Designing a minibinder against the copper chaperone CopZ

A lone proline sits in the middle of this site on CopZ, the copper chaperone from Lactococcus. It lies in a loop just ahead of a helix, among exposed hydrophobic side chains and several acidic ones. The starting binder is a helical protein of 81 residues. All structures here are computer-generated, and every effect on binding is a prediction from those models, not a measurement.

Target: MEKEKFEIKGMTCDHCVMHVTSALENLEGVKSAKVSLKKNEALVKFDADITPVDQMVLAVKDAGYELVR

Starting binder: SSGNIKTGAKIIAEGADSMPPEVLIKATEIILKAIEKGEVKLSKEEMRAIIRSIAKEAQKNEELYKFWIKNQKAFAKALKQ

A model of the two together, with the target as the first chain:
């Protein structure tokens, strides 16, 4: 279980925060995602063996945003 | 046989970038089904390598991403056996 902060680009409102949170928390290996609009960050608790960071990048991209590795 | 499945797993882990996406999907489905039926058991390292290879190739191909999303519970179950 890993806990890591990622920069999130493209968030401009609280609606964006909900989309990014949902995109990450729908991933099987993600336990929680704490998304901050003010910091442009997500603090993610995840099992990297189940959900590699590459898949988090894709899920956030599919939601319309960018997770910086 | 279980030998063929383990060889296929190694090919995916090491060469997914040279496989057509549809071949990669079908090969992975065969492996996941064999694991579910108890016909083969992959180590955590072997399963981790497959998951990472698919995740990397999915960045270049939407169908692989959709395949991974659809099957992520099966991947998680196979990893935990």

The binder's helix 3 runs past target D49, P52, D54, Q55 and L58. Its helix 4 reaches from target D62 across to the loops carrying E28 and I50. Each variant is built on and compared with the template, meaning the best design so far. Mutations always refer to the binder.

The first variant combines R48E and A55V in helix 3. R48 forms a salt bridge with target D49, and A55 rests against target P52 and Q55. The pair is expected to hurt badly, and the binder can no longer be placed reliably. Glutamate would face a like charge and valine may crowd the proline, but the two effects are not separated here.

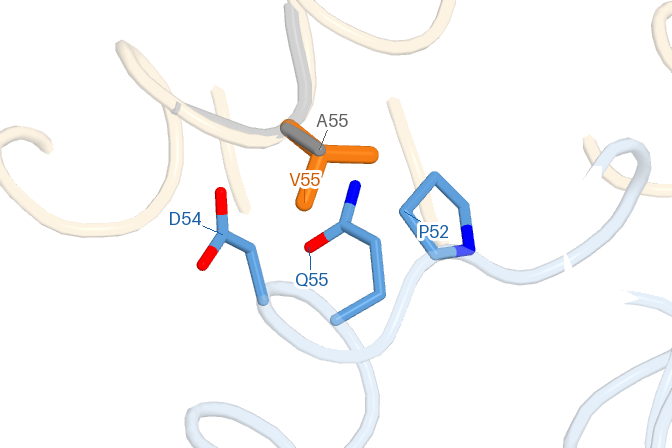
A55V near target P52, D54 and Q55, with the variant laid onto the template's pose (old side chain gray, new one orange, target residues blue). In every panel, a dashed line is a polar contact in that particular model; the description keeps to bonds found in a majority of the models.

A76F and K80E come next, in helix 4. A76 lies against target E28 and I50, while K80 only grazes I50. Binding is predicted to weaken sharply, with no dependable complex. A phenyl ring may not fit the alanine's space, and the glutamate brings negative charge toward an acidic surface.

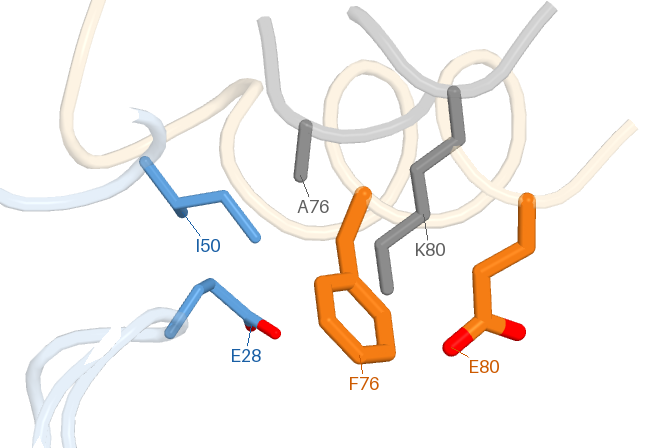
A76F and K80E beside target E28 and I50.

The next variant carries A58S, Q59E and L79Y. In helix 3, A58 brushes target Q55 and L58, and Q59 contacts target D54 and L58. In helix 4, L79 leans on target D49 and I50. Together the mutations are expected to help, and this becomes the template. Y79 keeps the leucine's partners and adds a hydrogen bond to D49, a plausible source of the gain, though it is not tested alone. S58 stays peripheral. E59 loses L58 and sits close to the like charge of D54, and binder A76 slips off I50, so the gain seems to come despite some costs.

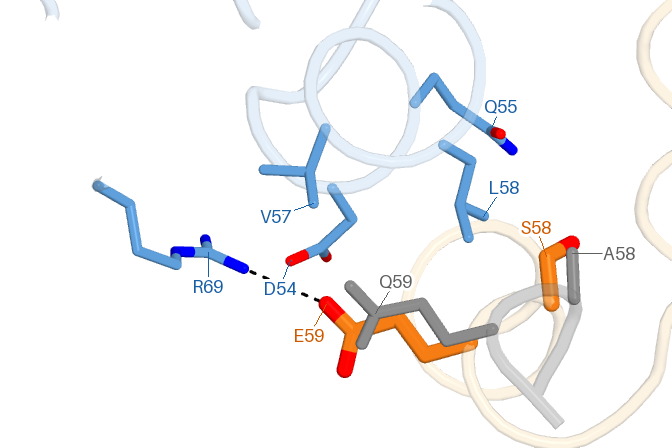
Q59E and A58S with target D54, Q55, V57, L58 and R69.

I51R and S58N both alter helix 3, where I51 sits on target P52 and S58 lightly touches target Q55 and L58. They are predicted to weaken binding greatly, leaving its geometry uncertain. Isoleucine suits the nonpolar proline ring, so a charged replacement is the likelier cause, although the asparagine may contribute.

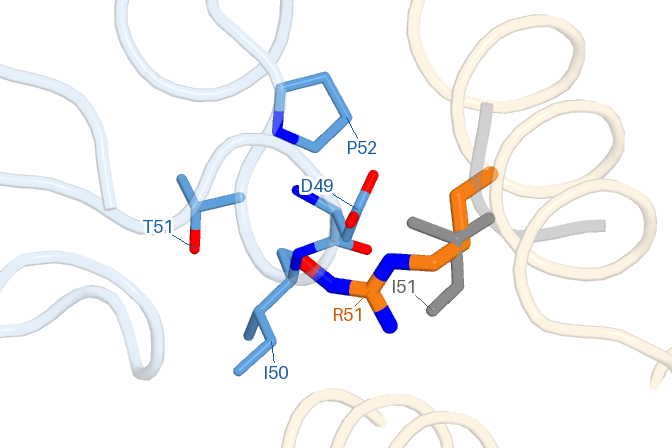
I51R beside target D49, I50, T51 and P52.

Y65R changes a helix 4 tyrosine that lies across target L58 and D62. This mutation alone is expected to hurt severely, and no credible placement emerges. Arginine could in principle pair with D62, but it probably cannot replace a broad ring against the leucine.

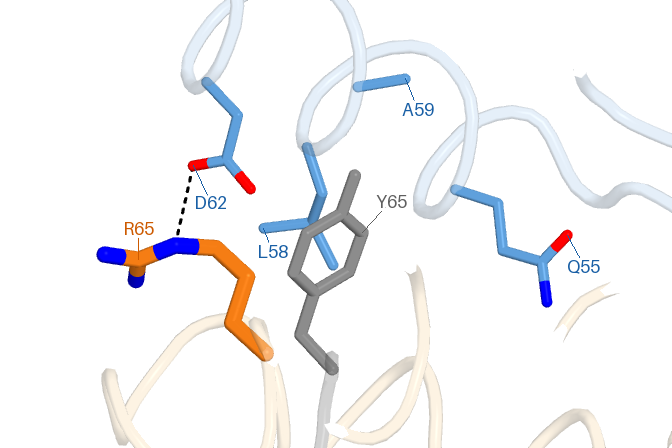
Y65R with target Q55, L58, A59 and D62.

Y65F, at the same contact with target L58 and D62, is then paired with K73Y, whose lysine just reaches target E28. The prediction is for much weaker binding, without a trustworthy complex. One mutation removes a hydroxyl and the other a positive charge near an acid. Either could matter, so this does not show that the hydroxyl is essential.

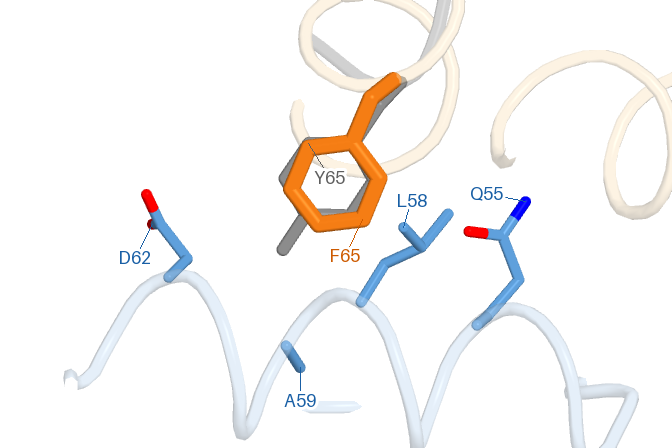
Y65F near target Q55, L58, A59 and D62, with the variant laid onto the template's pose.

Y65K puts a lysine in place of the ring that covers target L58 and D62. It too is expected to hurt a great deal, and the binder's position is unresolved. As with arginine, a flexible cation seems a poor substitute for tyrosine, even next to an aspartate.

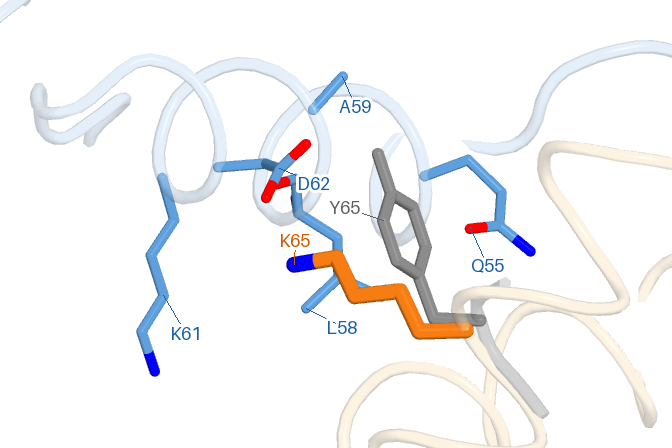
Y65K near target Q55, L58, A59, K61 and D62, with the variant laid onto the template's pose.

I54Y and S58V enlarge two residues on the margin of helix 3. Both skim target Q55, and S58 also skims target L58. Predicted binding weakens drastically, and no reliable arrangement is found. Such faint contacts do not explain the loss, though the extra bulk may disturb the binder's own core.

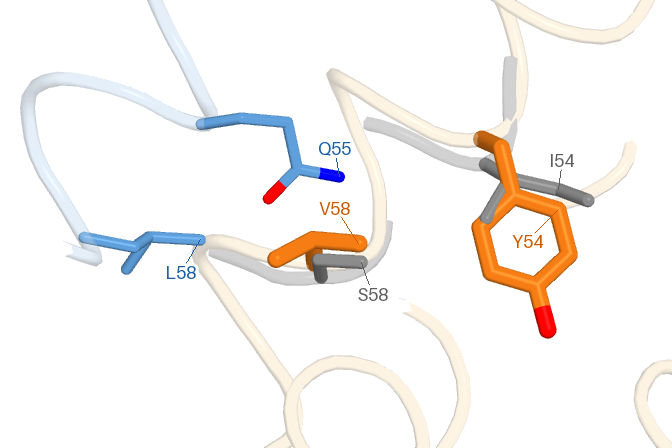
S58V and I54Y near target Q55 and L58, with the variant laid onto the template's pose.

A55V now appears by itself, replacing the alanine that meets target P52 and Q55. It is expected to hurt heavily, again with no convincing complex. Valine is therefore damaging even with the R48 salt bridge available. The helix probably approaches the proline too closely to admit a branched side chain.

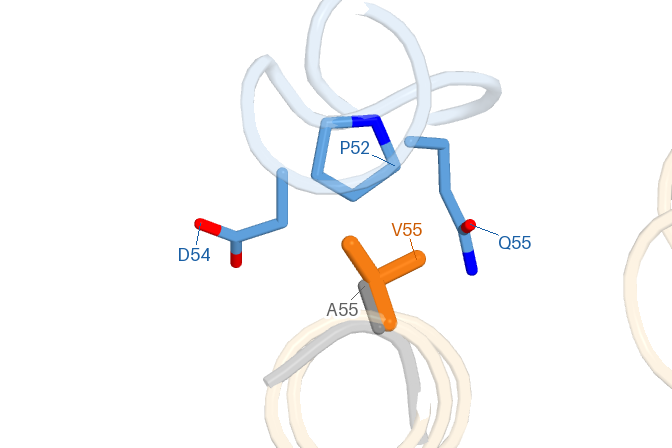
A55V alone near target P52, D54 and Q55, with the variant laid onto the template's pose.

R48L, K56L and E59V replace three charged residues of helix 3 with hydrophobic ones. R48 pairs with target D49, K56 is marginally in touch with target D54, and E59 lies against that same aspartate. The set is predicted to weaken binding steeply, and the docking becomes unreliable. Losing the R48 salt bridge may outweigh any relief of repulsion at position 59, but the blame cannot be assigned.

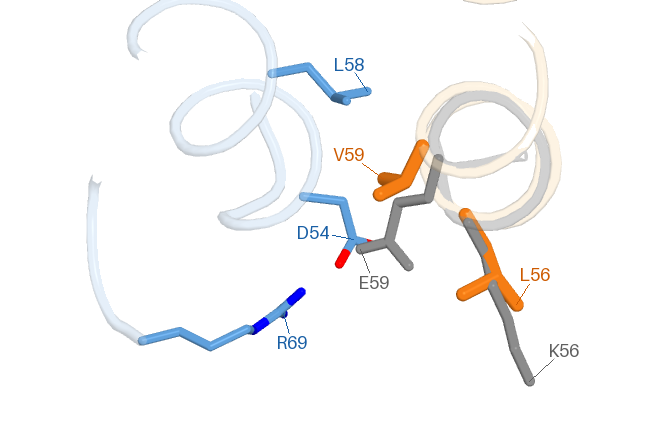
E59V and K56L near target D54, L58 and R69, with the variant laid onto the template's pose.

K80F changes the lysine near the end of helix 4 that grazes target I50. A large weakening of binding is predicted. The binder adopts a different pose, with F80 against target M18, H19 and S22, outside the original site. An exposed aromatic ring may favor that competing patch, and the lost positive charge may also have helped hold the original pose.

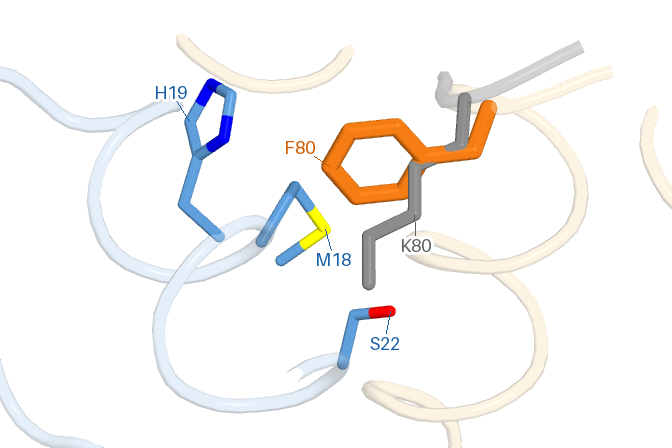
K80F with target M18, H19 and S22, with the old binder laid onto the new pose.

Q72F replaces a helix 4 glutamine that hydrogen bonds to the backbone of target N26 and E28 and rests on L27 and E28. It is expected to hurt greatly, and the model cannot settle on a binding mode. Phenylalanine cannot make those hydrogen bonds and may be too bulky for the spot.

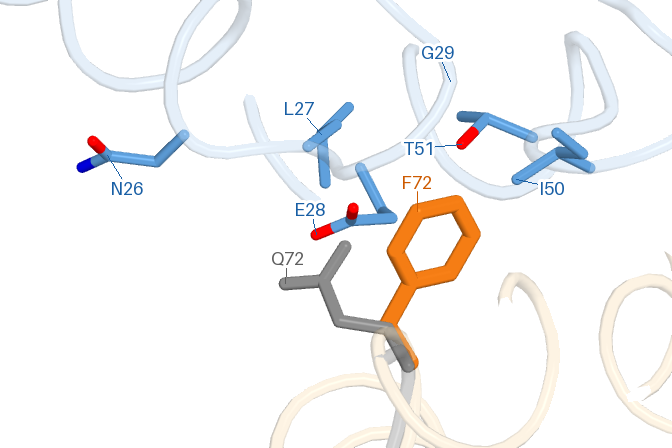
Q72F near target N26, L27, E28, G29, I50 and T51, with the variant laid onto the template's pose.

E59L and K80R act at opposite ends of the interface. E59 is close to the like-charged target D54, and K80 has only its light touch on target I50. The pair is predicted to strengthen binding and is carried forward as the template. L59 contacts both D54 and L58 without the repulsion, while R80 rests on I50 and forms a salt bridge with target E28. Both changes make chemical sense on an acidic surface, and neither can be credited alone.

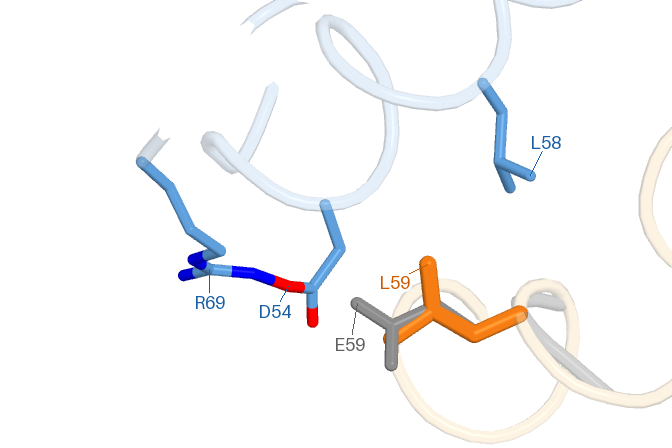
E59L with target D54, L58 and R69.

S58L and Q72S follow. S58 scarcely reaches target L58, whereas Q72 contacts target E28 and bonds to the backbone there and at N26. The combination is expected to hurt substantially, with no reliable placement. Serine is polar but probably too short to span the gap, which agrees with Q72F in pointing to those hydrogen bonds. The leucine may also be at fault, since every variant that enlarges S58 fares poorly, always alongside another mutation.

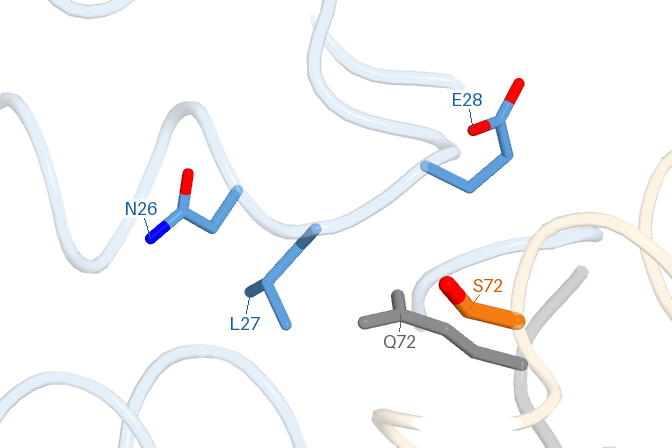
Q72S beside target N26, L27 and E28.

Y65V puts a small hydrophobic residue where the tyrosine spans target L58 and D62. Binding is predicted to become far weaker. V65 still touches L58 but no longer reaches D62. Taken with the other substitutions here, this suggests that neither charge nor hydrophobicity alone reproduces the tyrosine's fit.

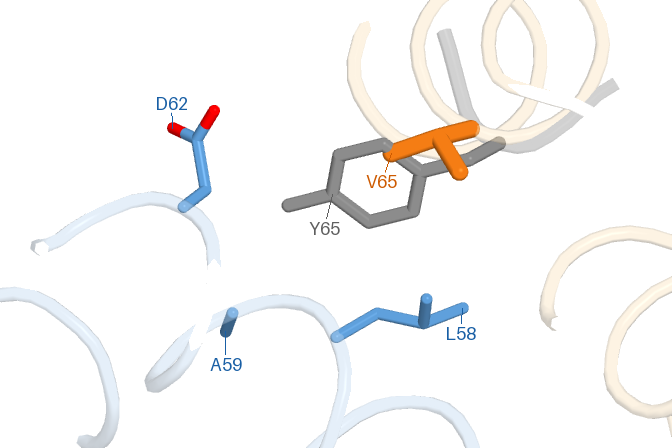
Y65V with target L58, A59 and D62.

W68F shrinks the helix 4 aromatic that contacts target L27 and Q55. It is expected to help, and the variant becomes the template. F68 keeps Q55 and gives up L27, so the contacts do not explain the gain. Possibly the smaller ring lets the neighboring residues seat more comfortably.

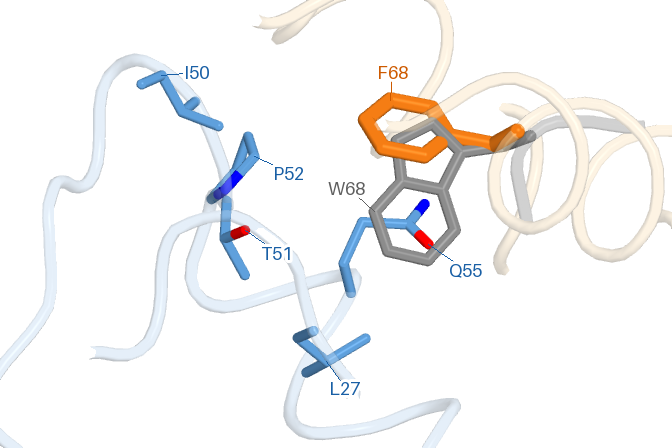
W68F with target L27, I50, T51, P52 and Q55.

That variant is the best design overall, and it is predicted to bind far more strongly than the start, with a confidently modelled interface. It carries A58S, Q59L (by way of glutamate), W68F, L79Y and K80R. In its model, the unchanged binder residues R52 and K73 also form salt bridges, with target D49 and E28 respectively, and A76 again touches target I50.

Final binder: SSGNIKTGAKIIAEGADSMPPEVLIKATEIILKAIEKGEVKLSKEEMRAIIRSIAKESLKNEELYKFFIKNQKAFAKAYRQ

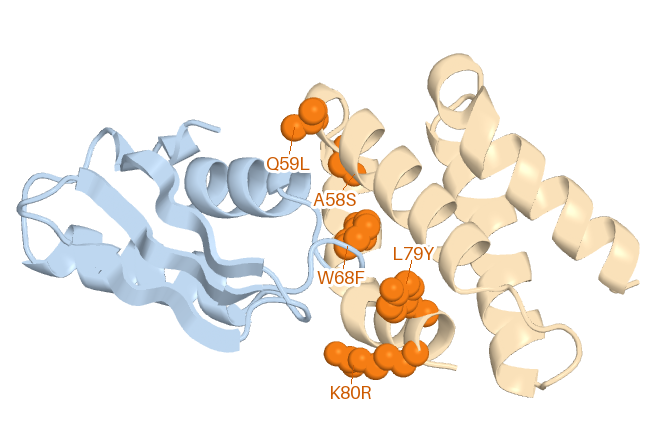
The whole final complex, with the target pale blue, the binder pale orange and the side chains that differ from the start as orange spheres.

For this target, the predictions favor a snug, largely nonpolar center with positive charge around the acidic loops. Target P52 is covered by a hydrophobic residue at binder position 51 and a small alanine at 55. Along the target helix, the favored residues are leucine at 59 against D54 and L58, tyrosine at 65 across L58 and D62, and phenylalanine in preference to tryptophan at 68 against Q55. Glutamine at 72 supplies hydrogen bonds to the backbone of target N26 and E28. Target D49 is met by binder R48, R52 and the hydrogen-bonding Y79, and target E28 by binder K73 and R80, while A76 and Y79 cover target I50.

The clearest things to avoid, each tested alone, are valine at 55, arginine, lysine or valine at 65, and phenylalanine at 72 or 80. With less certainty, because the mutations came in groups, the predictions also disfavor removing the positive charge at 48 or 73, placing an acid at 80, putting a charge at 51, shortening 72, and adding bulk at 54, 58 or 76.